Client: The target is an isochorismatase-like domain-containing protein from Veillonellaceae.

Target sequence: MPQAYLLFNMQRHILSSRTDAPSLLQTIEKAIVAEKRNPTIATDLFFIHHIPQYIASSEADTLYQTTYGIHPSLLPYSLLSSTIYTGTVGCPDLLVEMKEYSRIICMGLFLDTHILMNSLALKTQFPQKEICILDKGCASTVPQIQKPTYEILSACHITIFSTTSST

Starting minibinder, 66 residues: MTTKAKIERTSRMISNLVIALDGLQNDEEARKSDDGREKIELYSLEIPRLSKELPALKAQYAKENS

Here is the predicted structure of the unmutated complex.
């Protein structure tokens, strides 16, 4: 039963100014390690990166590795992962790439934008799949929107996922 | 993503992991640290998982192009 971890916008330029970045990174790192150690379930990692549409030059690869690149704390896990780029909040490529997975776990930034839109799109396209949010692995654009966003997701049958191997 | 693209991506991931793992295993500082030992473990687990996927992907690709 294959599963996918979708890490939204865990990019250097987005995280560099956030005071909750260390806690978010720690939660995500622990979840990656726990699931990659799982001998029963194969977990594939996908970094979903929002990139401005007008960076299409010989310098694009350099900017993707620096400013828009994976946050340094997660670079060791990039070798265990694939990256999908999007120029918009929604990522249509996910509907193709996620076809083979029975469970999809979303995490990263932002619960009320990229995660909300793409998790609902996945649930709409694949109503039989388990679409989840990593507990404590998401940050909202503002703190006040977090609880209402979780309530909407729950009403739409998006569930909270926790790794239980930490005991 | 096409079957050919999946084969190419998986092969690149395996090659990059083998190179990184070899580098870590020849680095005494990495072998001594908790962080380095964790990377060695994770890369060692992932390489055989990805390698087991390739035969099925190649068989699928051959079937698609028969």
């Amino acid at each position: 039963m294959p599963q996918a971890y979708l890490l939204f916008n865990m990019q250097r330029h987005i995280l560099s100014s956030r005071t909750d970045a260390p806690s978010l990174l720690q939660t995500i790192e622990k979840a990656i390690v726990a699931e990659k150690r799982n001998p029963t379930i194969a977990t594939d990692l996908f970094f979903i990166h929002h990139i401005p549409q007008y960076i299409a030059s010989s310098e694009a690869d350099t900017l993707y590795q620096t400013t828009y690149g994976i946050h340094p704390s997660l670079l060791p896990y990039s070798l265990l992962s694939s990256t999908i780029y999007t120029g918009t909040v929604g990522c249509p490529d996910l509907l193709v790439e996620m076809k083979e997975y029975s469970r999809i776990i979303c995490m990263g930034l932002f619960l009320d934008t990229h995660i909300l839109m793409n998790s609902l799109a996945l649930k709409t396209q694949f109503p039989q799949k388990e679409i989840c949010i990593l507990d404590k692995g998401c940050a909202s654009t503002v703190p006040q929107i977090q609880k209402p966003t979780y309530e909407i997701l729950s009403a739409c049958h998006i569930t909270i996922f926790s790794t239980t191997s930490s005991t | 993503m096409t079957t050919k693209a999946k084969i190419e991506r998986t092969s690149r991931m395996i090659s990059n992991l083998v190179i990184a793992l070899d580098g870590l295993q020849n680095d005494e500082e990495a072998r001594k640290s908790d962080d380095g030992r964790e990377k060695i473990e994770l890369y060692s687990l992932e390489i055989p998982r990805l390698s087991k996927e390739l035969p099925a992907l190649k068989a699928q690709y051959a079937k698609e192009n028969s």

What is the site like?

Consultant: It is mostly helical, with strand and loop residues alongside. The target's V33, P76, Y77, L79 and L80 offer nonpolar surface, and its E29, K36, R37, D44, E97 and E100 supply charges. The binder meets them mainly through helices 1 and 3. All structures and binding outcomes here are computed, not measured.

Client: Each step is compared with the best design so far, the reference. First, binder E41 in helix 3 rests against target R37 and forms a salt bridge with it. Does E41Q improve complementarity at the interface?

Consultant: No, predicted binding worsens, so the start remains the reference. The glutamine hydrogen-bonds to target R37, and binder L42 loses contact with target L80. A neutral amide is probably a weaker partner for arginine than a carboxylate.

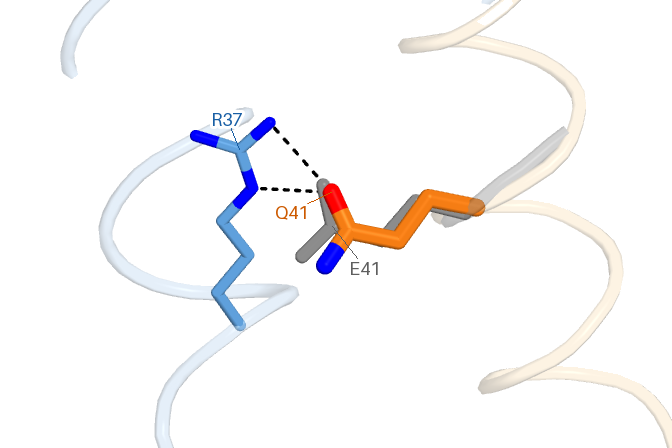
E41Q beside target R37, with the old side chain gray, the new one orange and target residues blue. Only one of the repeated predictions is pictured each time, with dashes for its possible hydrogen bonds; the text follows the consensus of the predictions, so the two can differ.

Client: Binder E38 touches target V33 and pairs with target R37, close to the target's acidic E29. Binder E46 bridges to target K36 and touches target L80, near target D44. Does the E38D+E46I variant show enhanced affinity over the reference?

Consultant: No, predicted affinity is greatly diminished, and the binder cannot be placed reliably. Aspartate has less reach and isoleucine has no charge, so both salt bridges may suffer, but their effects cannot be separated.

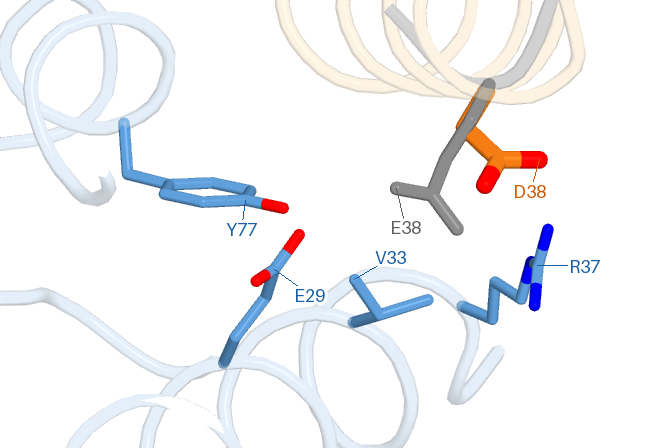
E38D overlaid on the reference pose, with target E29, V33, R37 and Y77.

Client: Binder A20 in helix 1 only grazes target L79, while binder E41 pairs with target R37. Quick question: does A20M+E41W make the binder bind better?

Consultant: No, it is predicted to bind far worse, with no dependable bound arrangement. Both side chains grow and a charge pair is removed, so crowding or lost attraction could be responsible.

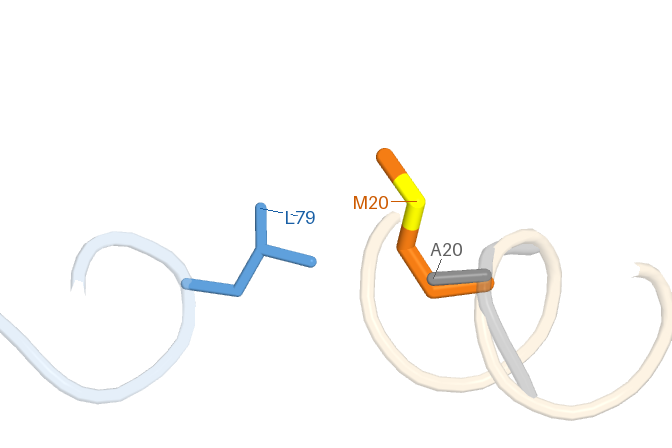
A20M overlaid on the reference pose, with target L79.

Client: In helix 1, binder N16 brushes target L79 and binder L17 sits against it. Binder L42 in helix 3 meets target Y77 and L80. Does N16L+L17W+L42I improve binding?

Consultant: No, it makes modelled binding much worse and leaves the binder's position uncertain. All the new residues are hydrophobic, so shape may be the issue: tryptophan is bulky, and isoleucine branches closer to the backbone than leucine.

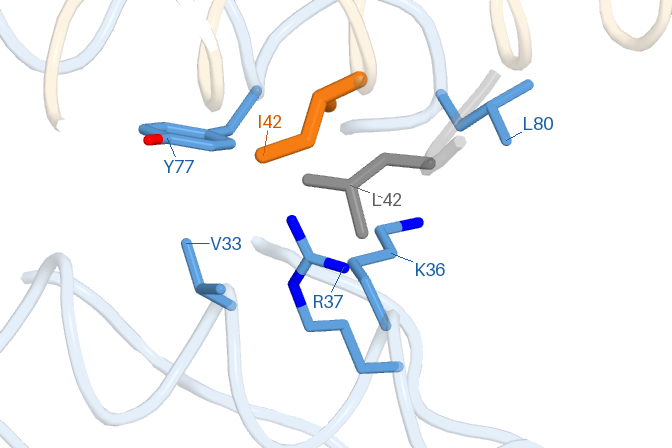
L42I with target V33, K36, R37, Y77 and L80.

Client: Binder R9 hydrogen-bonds to target S82 and pairs with target E97. Binder E38 contacts target V33 and R37, and binder L45 skims target K36 and R37. Sanity check on R9M+E38Q+L45M: gain, loss, or wash?

Consultant: A large predicted loss, without a trustworthy complex to inspect. Removing a salt-bridging charge from each contact helix is a plausible cause, though no single substitution can be blamed.

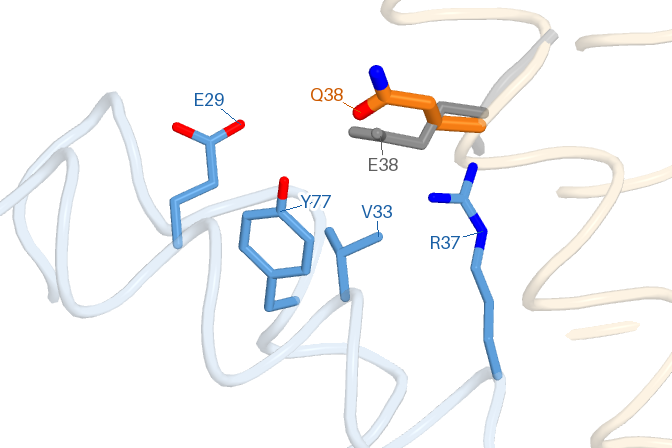
E38Q overlaid on the reference pose, with target E29, V33, R37 and Y77.

Client: Binder M1, in the terminal loop, leans on target E97, and binder L17 on target L79. Is M1R+L17M an upgrade over the reference?

Consultant: No, it is a steep predicted downgrade. Arginine near a glutamate sounds attractive, but no reliable placement emerges, so contacts cannot explain the result.

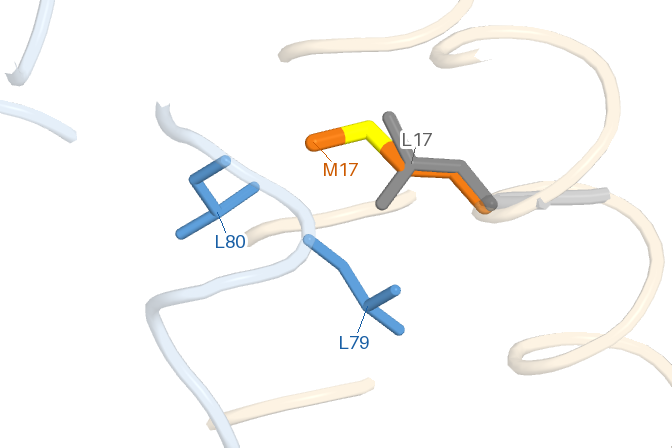
L17M overlaid on the reference pose, with target L79 and L80.

Client: In helix 3, binder K39 lies against target P76, while binder E46 pairs with target K36 and touches target L80. Does K39R+E46Q improve complementarity?

Consultant: No, computed binding worsens sharply. The arginine still touches target P76. The glutamine keeps its packing but exchanges the salt bridge for a hydrogen bond to the backbone of target K36. Binder R9 switches from target E97 to target D44, and binder E41 and Y43 lose packing against target R37 and L80, respectively. Losing the charge pair may unsettle the wider interface, although either substitution could contribute.

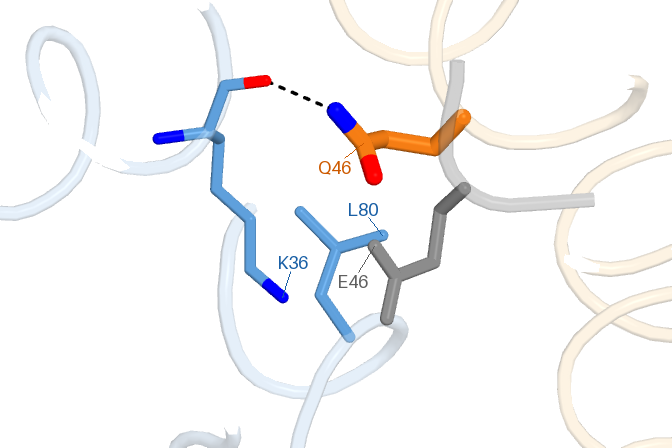
E46Q with target K36 and L80.

Client: Binder M13 in helix 1 covers target L80 and S81, and binder L42 meets target Y77 and L80. Does M13V+L42M show enhanced affinity?

Consultant: No, expected affinity is greatly diminished, and the bound geometry is uncertain. A shorter side chain and a more flexible one may together spoil the fit around target L80. The start is still the reference.

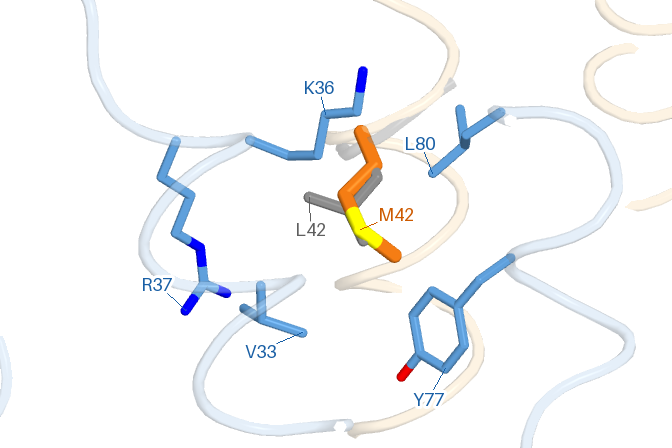
L42M overlaid on the reference pose, with target V33, K36, R37, Y77 and L80.

Client: Binder K39 rests on target P76. Does K39F make the binder bind better?

Consultant: Yes, predicted binding goes up, and this becomes the reference. The phenylalanine touches both target P76 and Y77. Binder L42 gives up its contact with target Y77, and binder E38 is no longer close to target E29. The lysine had no salt bridge to lose, and an aromatic ring probably suits the proline and tyrosine rings better.

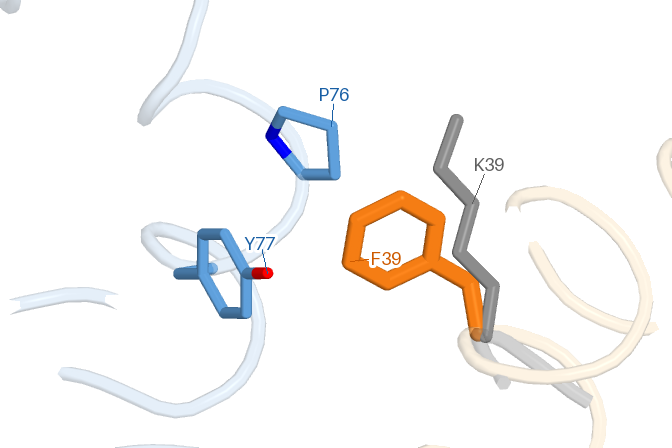
K39F with target P76 and Y77.

Client: Binder L42 now sits on target L80, and binder E46 touches that leucine while pairing with target K36. Does L42M+E46R improve binding?

Consultant: No, it makes predicted binding much worse, with no credible placement. Arginine would put a positive charge beside target K36, where an acid was paired. The methionine may also contribute, since it appears in another poor variant.

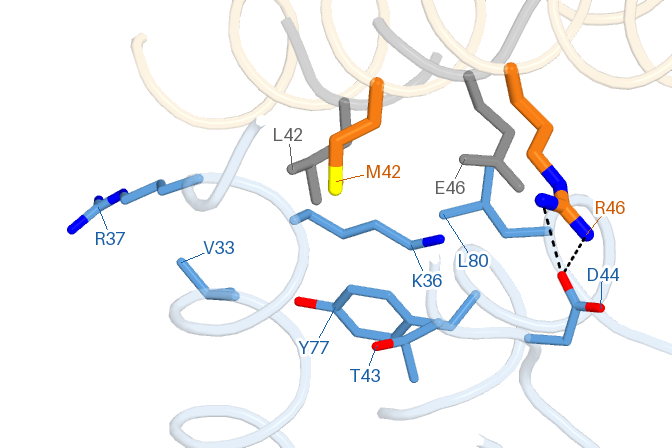
L42M+E46R with target V33, K36, R37, T43, D44, Y77 and L80.

Client: Binder R9 touches target S82 and bridges to target E97. Binder D27, in a loop, makes no lasting target contact. R9K+D27S: gain, loss, or wash?

Consultant: A large computed loss. The lysine touches and hydrogen-bonds to target S82 but lacks the salt bridge, and the serine finds no steady partner. The missing bridge or an altered loop could matter, but the contacts do not explain so large a drop.

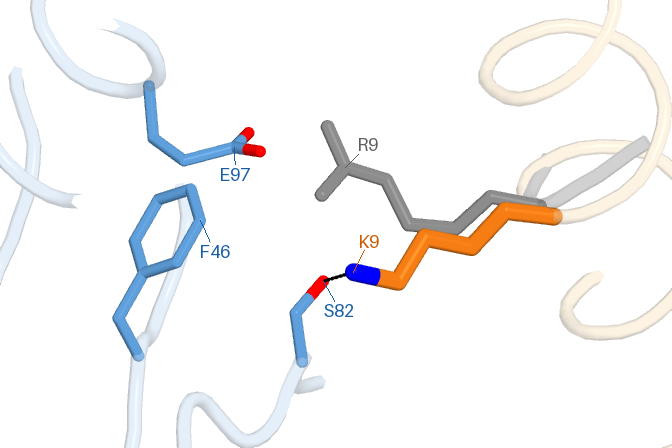
R9K with target F46, S82 and E97.

Client: Binder R9 has those same contacts, and binder E38 touches target V33 and pairs with target R37. Is R9K+E38L an upgrade?

Consultant: Yes, it is a predicted upgrade, and both substitutions join K39F in the reference. The lysine hydrogen-bonds to target S82 and the leucine lies against target V33, with both salt bridges gone. Since R9K also appears in the previous step, E38L is the likelier source, though it is never tried alone. Leucine may suit the valine while keeping negative charge away from target E29.

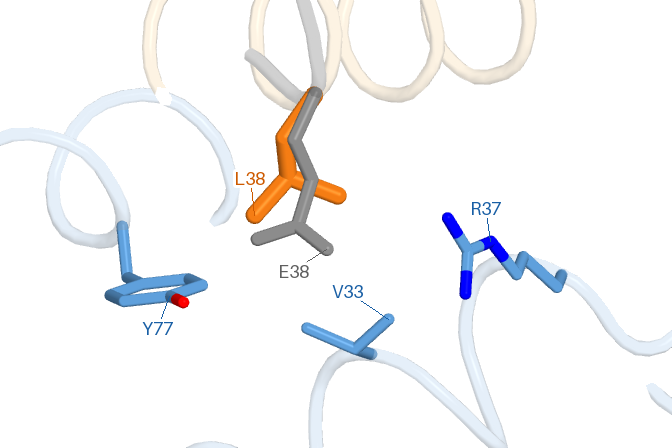
E38L with target V33, R37 and Y77.

Client: Binder M13 lies across target L80 and S81. Does M13H improve complementarity?

Consultant: No, modelled binding worsens. The histidine trades that packing for a hydrogen bond to the backbone of target L79. Binder M1, K6 and K9 also lose their respective contacts with target E97, E100 and S82. Methionine's long nonpolar chain probably helps seat helix 1.

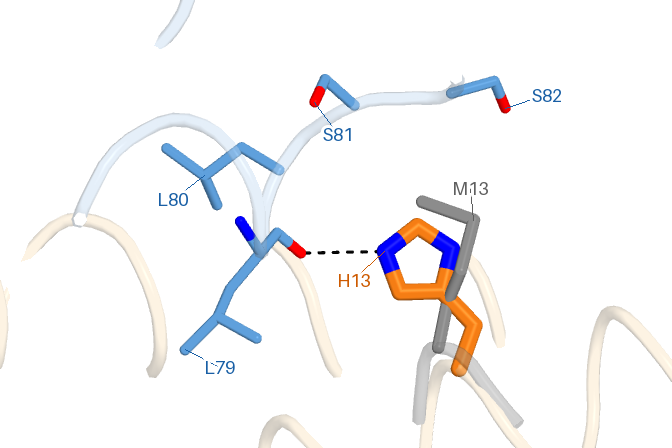
M13H with target L79, L80, S81 and S82.

Client: Binder F39 contacts target P76 and Y77. Does F39Y show enhanced affinity over the reference?

Consultant: No, predicted affinity is comparable, so phenylalanine stays. The tyrosine keeps both contacts, and binder L42 regains target Y77. The ring seems to do the work, with the hydroxyl adding little.

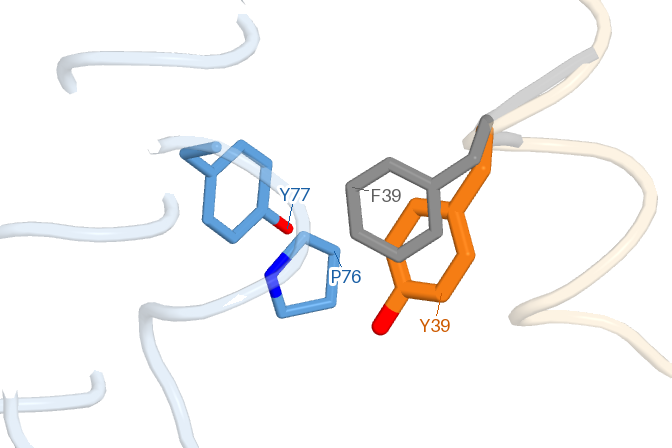
F39Y with target P76 and Y77.

Client: Binder K9 hydrogen-bonds to target S82. In helix 3, binder D35 has no consistent partner, and binder E53 sits near the like-charged target D44. Does K9R+D35R+E53R make it bind better?

Consultant: Yes, computed binding goes up, and all three enter the reference. Binder R9 again touches target S82 and pairs with target E97, which binder M1 no longer contacts. Binder R35 bridges to target E29 and hydrogen-bonds to the backbone of target S73, while binder R53 pairs with target D44. Matching the target's acids probably explains the gain, but the individual contributions are unknown.

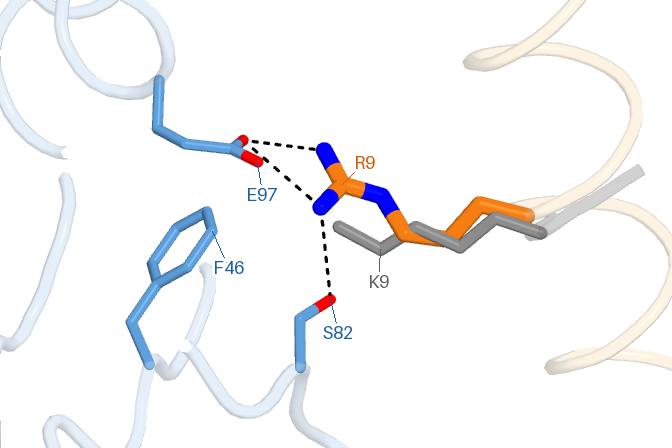
K9R with target F46, S82 and E97.

Client: Binder L38 rests on target V33, and binder L42 on target L80. Does L38Y+L42Q improve binding?

Consultant: No, it makes predicted binding far worse. Both contacts persist, and the tyrosine also reaches target Y77. However, binder K6 and E41 lose their bridges to target E100 and R37, and binder M13 leaves target L80. Extra bulk, or a polar amide on nonpolar surface, may shift the whole binder.

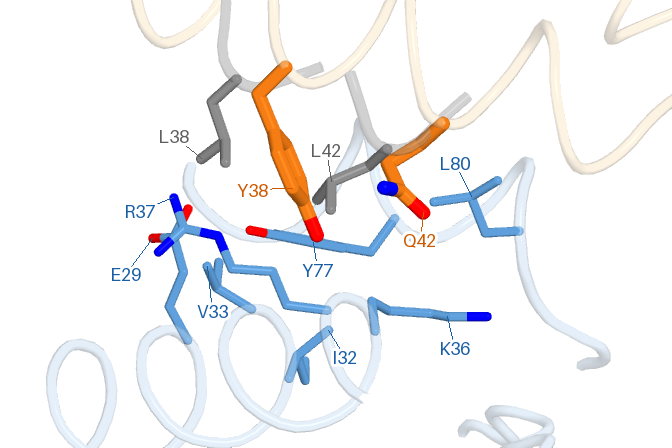
L38Y+L42Q with target E29, I32, V33, K36, R37, Y77 and L80.

Client: Binder S15 in helix 1 has no stable target contact. Binder R49 in helix 3 hydrogen-bonds to the backbone of target K36 and N38 and touches target A42, but sits near that lysine's positive charge. S15A+R49A: gain, loss, or wash?

Consultant: A predicted wash, so the reference stands. Neither alanine engages the target steadily, and binder R9 loses its packing against target S82. The hydrogen bonds from binder R49 may be roughly offset by charge repulsion, or S15A may compensate by favoring the helix.

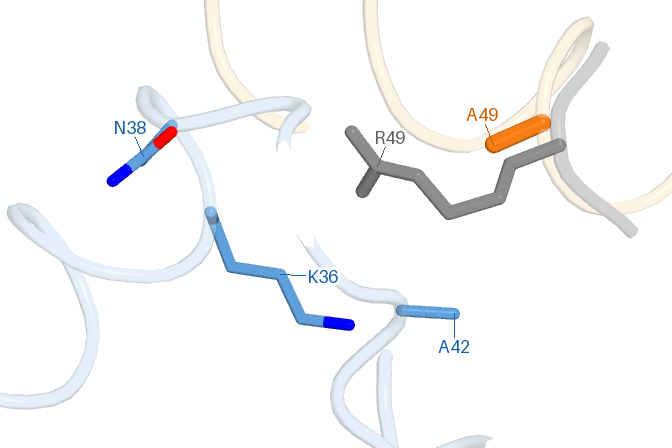
R49A with target K36, N38 and A42.

Client: Which design is best overall?

Consultant: The start plus D35R+E38L+K39F+E53R, with binder position 9 back to arginine. Its predicted binding is far better than the start's, and its interface is modelled with confidence.

Final sequence: MTTKAKIERTSRMISNLVIALDGLQNDEEARKSDRGRLFIELYSLEIPRLSKRLPALKAQYAKENS

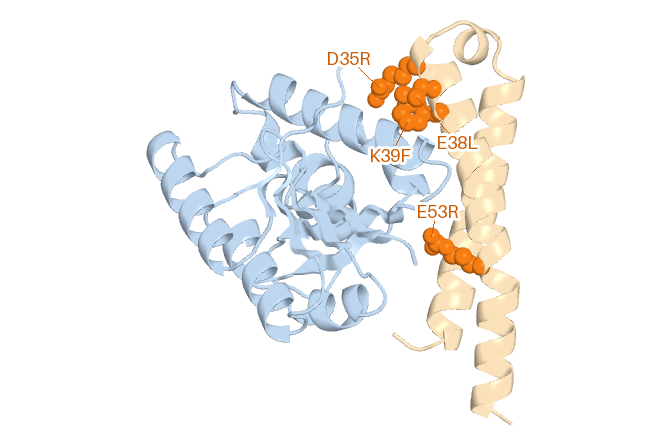
The whole final complex, with the target pale blue, the binder pale orange and side chains that differ from the start as orange spheres.

Client: What does this target want from a binder?

Consultant: The predictions favor a well-fitted nonpolar center. That means an aromatic ring at binder position 39 against target P76 and Y77, and probably leucine at 38 against target V33. Binder M13, L17, L42 and Y43 cover target L79 and L80, though that tyrosine is never varied.

Around this center they favor opposite charges. Binder K6, R9, R35 and R53 face target E100, E97, E29 and D44, respectively, while binder E41 and E46 face target R37 and K36. Binder R49 appears dispensable, at least alongside S15A.

They disfavor neutralizing binder E41 or putting histidine in place of binder M13. Every variant that alters binder L17, L42 or E46 also fares far worse, though always with other substitutions present, so the cautious choice is to keep those residues.